Editing a nanobody against a BolA family regulator

The starting design is a 114-residue nanobody set against the helices of a BolA family transcriptional regulator from a Gammaproteobacteria bacterium.

Target: MDNNQIQELIRSYLDDVSDLSISGQDCNFSIKIVSKDFINMSTIDRHKVIMKLFTDLLQSGELHAISLDLKAPSEV

Starting nanobody: QVQLQESGGGLVQAGGSLRLSCAASGSKTIIKRMGWYRQAPGKQREFVAISLTESTIYAGSVKGRFTISRDNAKNTVYLQMNSLEPEDTAVYYCNVPHKIRFYWGQGTQVTVSA

The predicted pose of the binder on its target:
Amino acid sequence: MDNNQIQELIRSYLDDVSDLSISGQDCNFSIKIVSKDFINMSTIDRHKVIMKLFTDLLQSGELHAISLDLKAPSEV
Amino acid sequence: QVQLQESGGGLVQAGGSLRLSCAASGSKTIIKRMGWYRQAPGKQREFVAISLTESTIYAGSVKGRFTISRDNAKNTVYLQMNSLEPEDTAVYYCNVPHKIRFYWGQGTQVTVSA
């Protein structure tokens, strides 16, 4: 998978993305998302909803690892 | 709410072909991502293919045999399945992730006999 595909997956799922930073290559990515969709969500719930997007790709081997930094706009 | 209706499943011999369809309704906007998943008896659901706006993603086990395509005018995604093997036997589900929700169809059974 590449950076563009990760970006498409995220932007197709979230309504409001004010900042999206993706680093890494091949199957290992570090992802920072700033989104209004995270307002009034706990850190655990943010990780759960975003991990749903990637769980099956990790199981299939299309991704090996992802690291998430998930913030509301007021937290940056 | 997005509502999904799959069709095209059935019984086919190994080496044969099937084409699945999934029509989406209830969305005011174009759905940017549609995909296919499958679940065989006693196994976990697995991803099969994902159609994105500019690219596609396939599971390694179906690359070269399955092709995902879409008709945006009909909000419909297709899965062309060629060179079918008994291991492809499963219920195939259409999936749309949208607005932090995952919408699923009811599933369509595909059975591949030896």

Numbering runs sequentially along each chain. The nanobody's CDR2 lies along the target helix bearing Q5, E8 and L9, CDR3 gathers around target Y13, and the framework meets target D56 and L57. Every structure and binding outcome here is a prediction from modeled complexes, not a measurement. Each step edits the parent sequence, the best nanobody so far.

We begin with K32H and F102E. K32, in CDR1, rests on target S12, and F102, in CDR3, on target Y13, K52 and L53. The predicted outcome is a large loss of binding. No reliable pose emerges. A negative charge beside Y13 and L53 may be costly, though either edit could be responsible.

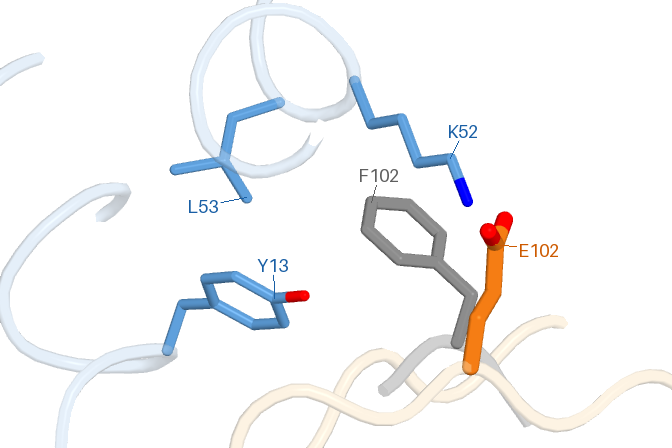
F102E near target Y13, K52 and L53, with the old side chain gray, the new one orange and target residues blue. Each close-up shows one of several predicted models, with close polar atoms joined by dashes; the description keeps to bonds found in a majority of the models.

Next come Y58R and I100F. Y58, in CDR2, grazes target E62, while I100, in CDR3, contacts target L14, D37 and V49 and forms a backbone hydrogen bond with Y13. With these edits, predicted binding appears unaffected. R58 stays peripheral. F100 reaches target F38 and M41 but loses the backbone bond, perhaps an even trade.

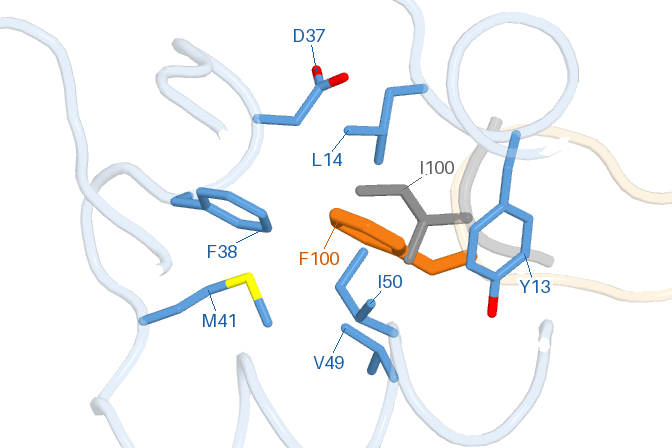
I100F among target Y13, L14, D37, F38, M41 and V49.

P97F replaces a CDR3 proline lying against target Y13. The prediction: a worse binder. F97 only brushes target S12, and the nanobody's K99 and I100 both lose their backbone bonds to Y13. Proline's rigid ring probably holds the loop in shape.

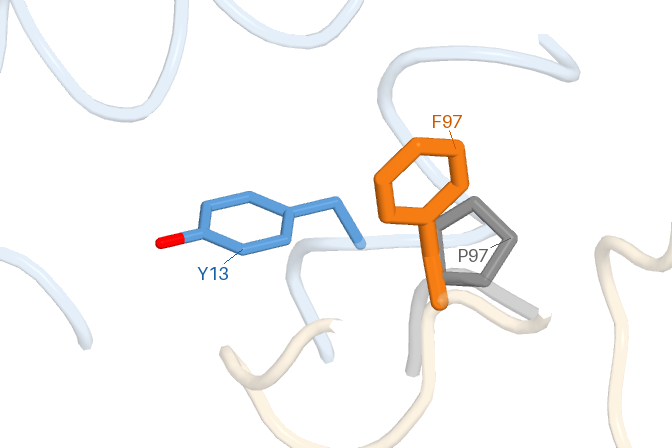
P97F beside target Y13.

L52Q changes a CDR2 leucine nestled against target Q5, E8 and L9. The model marks it as a regression from the parent sequence. Glutamine hydrogen-bonds to the backbone of Q5 and L9, but the nanobody's T53 loses its bond to E8. New polar contacts seem a poor substitute for hydrophobic packing here.

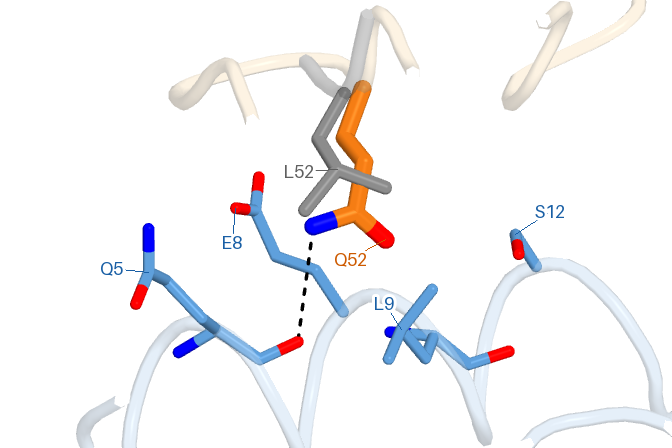
L52Q against target Q5, E8, L9 and S12.

I100M returns to the isoleucine touching target Y13, L14, D37 and V49. This variant is predicted to bind better, and becomes the parent sequence. Methionine keeps the backbone bond to Y13 and also packs against that residue. Its flexible chain may fill the space without displacing the loop.

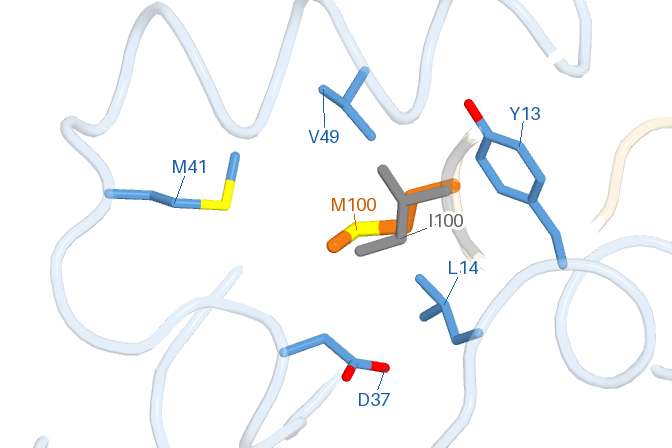
I100M among target Y13, L14, D37, M41 and V49.

The next step pairs L52N with I57F in CDR2, where L52 now contacts target E8 and L9, and I57 contacts L9. The variant is dropped, with far worse predicted binding. N52 retains only L9, F57 lies against target M1, L57 and E62, and the nanobody's T53 and E54 lose their backbone bonds to E8. Together the edits appear to unseat CDR2.

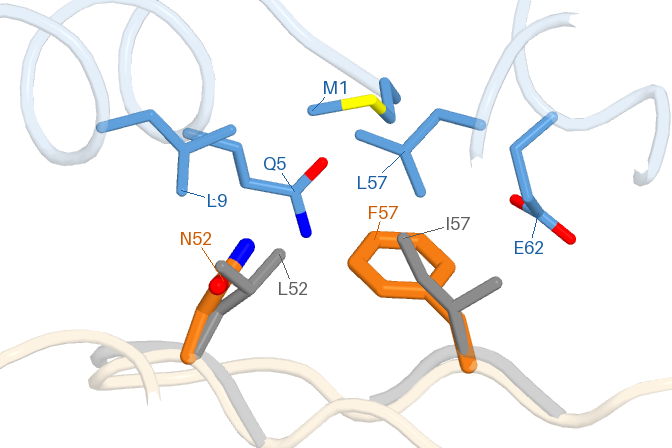
I57F and L52N near target M1, Q5, L9, L57 and E62, with the old binder laid onto the new pose.

R33H and E54R follow. R33, in CDR1, leans on target L9, and E54, in CDR2, has a backbone bond to target E8. The outcome is a predicted gain in binding, and both edits join the parent sequence. H33 makes only light contacts, R54 keeps the bond, and the nanobody's K99 gains a salt bridge to target D15. Taking arginine away from hydrophobic L9 may help, but neither edit is tested alone.

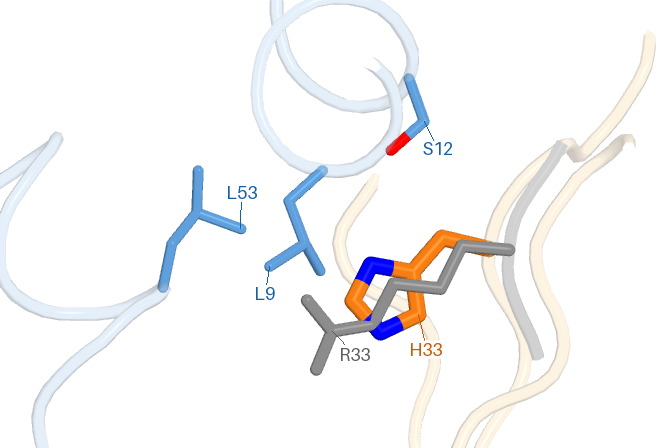
R33H near target L9, S12 and L53.

H33Q and P97V alter the histidine skimming target L9, S12 and L53 and the proline on Y13. In their presence, modeled binding appears diminished. Q33 hydrogen-bonds to S12 and V97 still touches Y13, but K99 loses both its backbone bond and its salt bridge. Losing proline may again disturb CDR3.

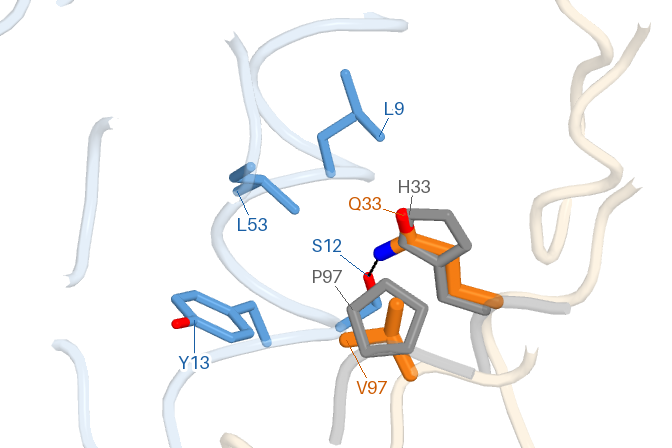
P97V and H33Q near target L9, S12, Y13 and L53.

L52V shortens the leucine on target E8 and L9, while A59N changes a CDR2 alanine at the edge of target E62. The prediction: no real change in binding. Valine keeps both contacts and N59 remains marginal, suggesting that a smaller branched hydrophobe can serve at 52.

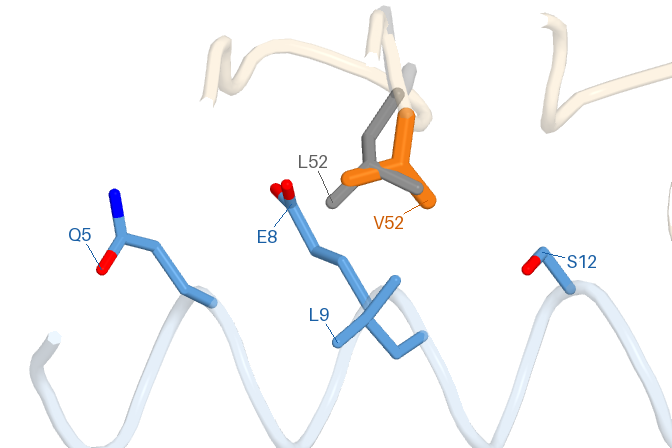
L52V against target Q5, E8, L9 and S12.

L52A trims that leucine further, alongside Y58S at the tyrosine grazing target E62. The pair ranks as a large predicted regression from the parent sequence. A52 loses L9 and the nanobody's R54 loses its bond to E8, while S58 stays peripheral. Alanine is probably too small to cover L9.

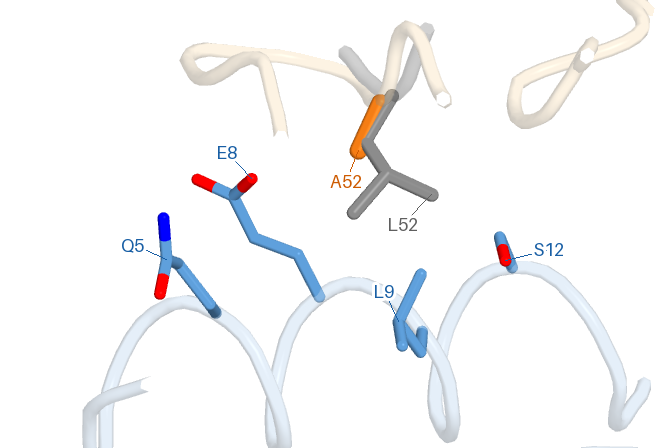
L52A against target Q5, E8, L9 and S12.

Now P97F, at the proline on target Y13, comes with K99R, at the lysine bonded to Y13's backbone and salt-bridged to D15. The modeled interface binds far worse. F97 contacts target Y13 and L53, and R99 keeps the salt bridge, but the backbone bond at 99 disappears, as with the earlier proline replacements.

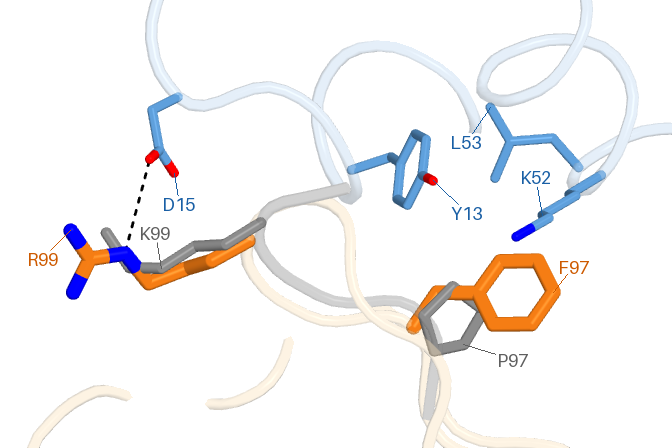
P97F and K99R near target Y13, D15, K52 and L53.

S55N changes a CDR2 serine that hydrogen-bonds to target E8 through both backbone and side chain. The variant brings no predicted gain or loss. Asparagine preserves both bonds and adds contact with target Q5, so either small polar residue seems adequate.

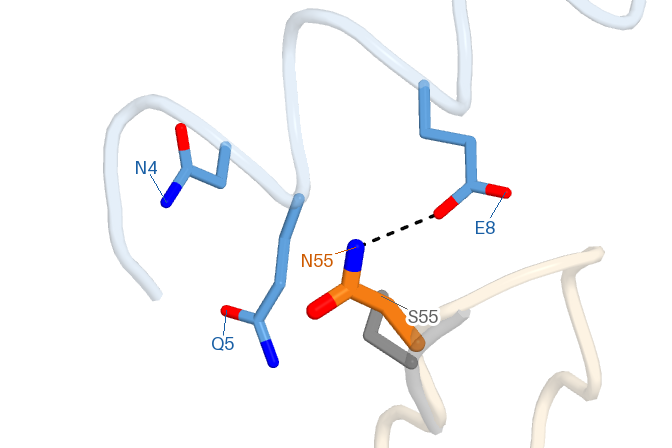
S55N beside target N4, Q5 and E8.

H33N replaces the histidine lightly touching target L9, S12 and L53, and R54E reverts the arginine backbone-bonded to E8. The predicted outcome is essentially unchanged binding. N33 is similarly loose and E54 keeps the bond. Charge at 54 seems to matter little, hinting that the earlier gain came from position 33.

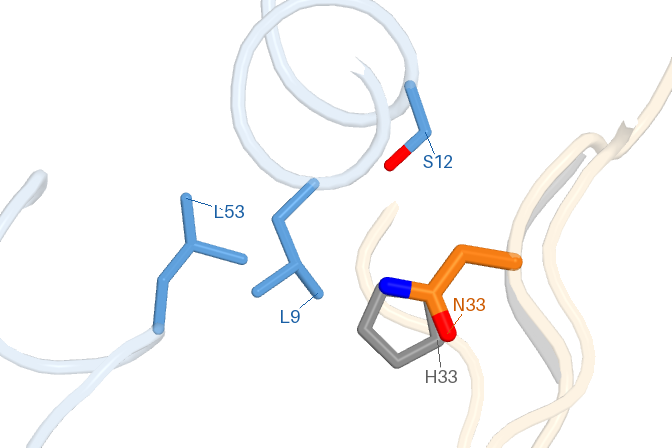
H33N near target L9, S12 and L53.

K32R swaps the lysine resting on target S12. With it, computed binding appears unaffected. Arginine makes the same contact, as might be expected of another long, positive side chain.

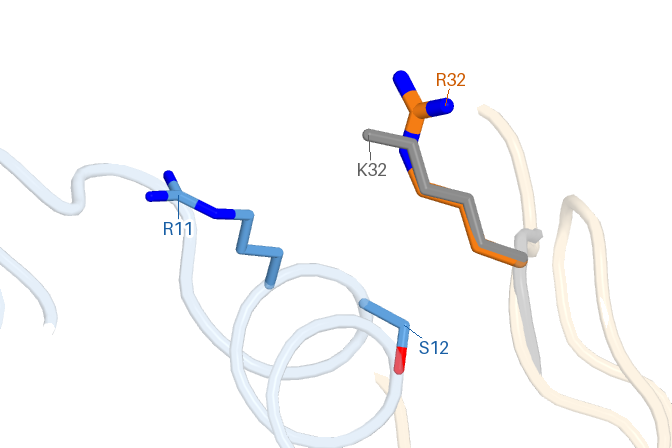
K32R beside target R11 and S12.

H33S and T53Y change the histidine near target L9, S12 and L53 and the CDR2 threonine backbone-bonded to E8. The prediction: a worse binder. Y53 keeps its bond, S33 no longer reaches L53, and the nanobody's M100 stops packing against target Y13. These small shifts do not clearly explain the loss.

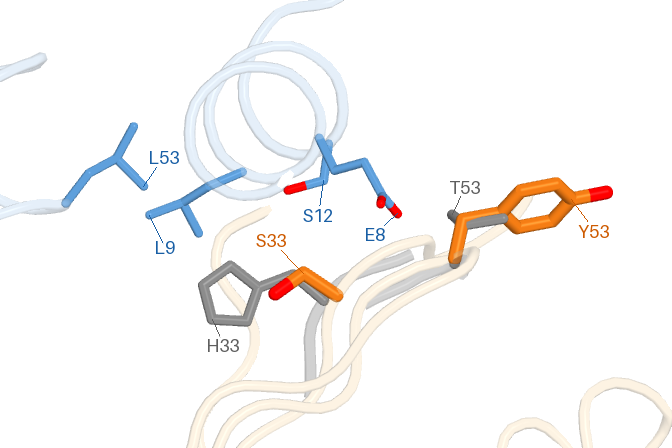
H33S and T53Y near target E8, L9, S12 and L53.

Y58H and F102K edit the tyrosine near target E62 and the phenylalanine on target Y13, K52 and L53. The model puts this far behind the parent sequence and finds no dependable pose. Both charges have now accompanied large losses at 102, suggesting that this partly hydrophobic spot dislikes charge, though neither was tested alone.

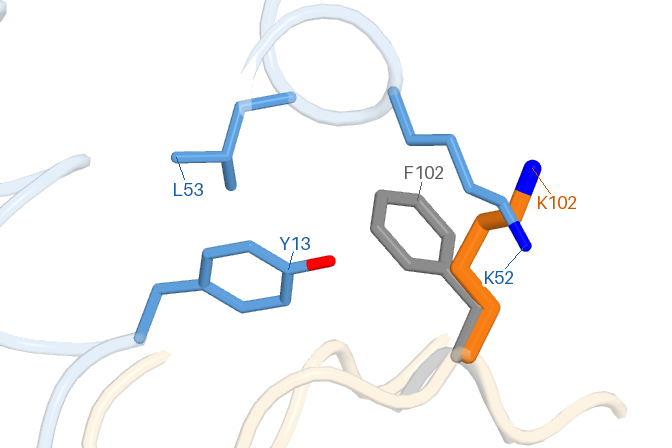
F102K near target Y13, K52 and L53, with the variant laid onto the earlier design's pose.

Y58S now appears alone, removing the ring that grazes target E62. The interface is predicted to bind no differently. Serine is just as peripheral, which points to L52A as the cause of that earlier pair's large loss.

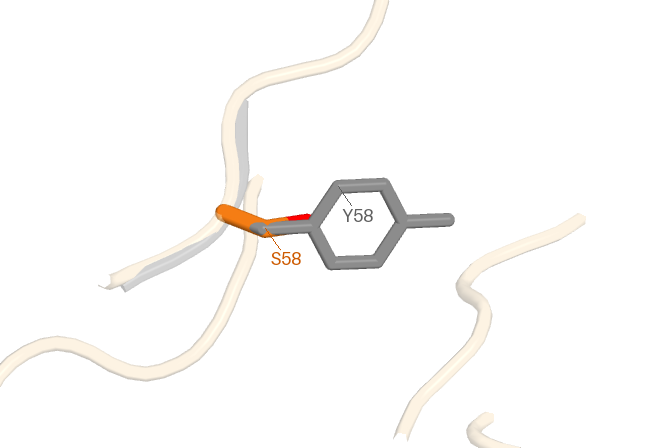
Y58S, with no target residue close enough to draw.

Y58I and F102Q revisit the tyrosine by target E62 and the phenylalanine on target Y13, K52 and L53. The variant is a keeper, with better predicted binding. I58 hardly touches the target, while Q102 gives up L53, stays against K52 and hydrogen-bonds to Y13. That uncharged polar contact is a plausible reason, though the two edits are not separated.

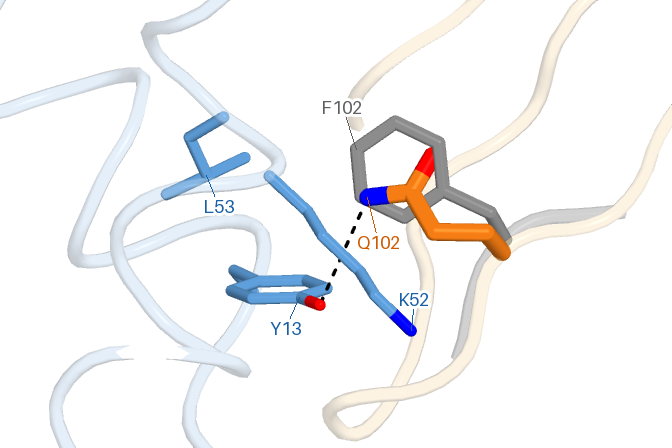
F102Q beside target Y13, K52 and L53.

This is the best design overall, carrying R33H, E54R, Y58I, I100M and F102Q. It is predicted to bind far better than the start, with a confidently modeled interface.

Final nanobody: QVQLQESGGGLVQAGGSLRLSCAASGSKTIIKHMGWYRQAPGKQREFVAISLTRSTIIAGSVKGRFTISRDNAKNTVYLQMNSLEPEDTAVYYCNVPHKMRQYWGQGTQVTVSA

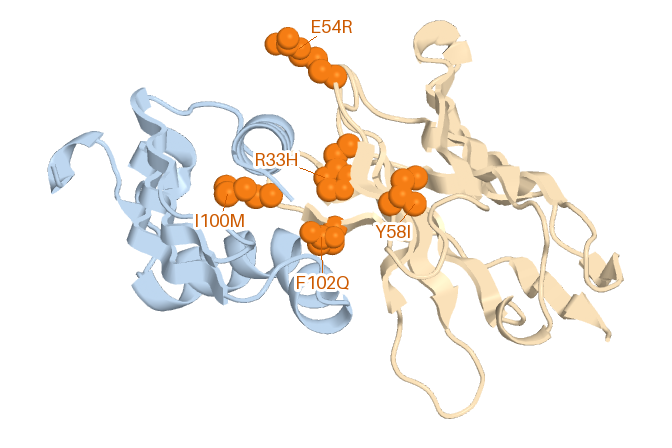
The final complex, target pale blue and nanobody pale orange, with side chains that differ from the start as orange spheres.

The predictions favor a binder that holds target Y13 through the backbone of positions 99 and 100, with proline at 97 and flexible, hydrophobic methionine at 100. Lysine at 99 pairs with target D15. At 102, uncharged side chains are favored: phenylalanine, or glutamine as in the best design.

Along target E8 and L9, they favor leucine or valine at 52, backbone hydrogen bonds from 53 to 55, and a small polar residue at 55. Histidine or asparagine suits 33, while 54 and 58 seem permissive. The unedited framework residues Y37, R45 and F47 meet target D56, with R45 supplying a salt bridge. What the predictions advise against is replacing P97, making 52 polar or tiny, and probably putting a charge at 102.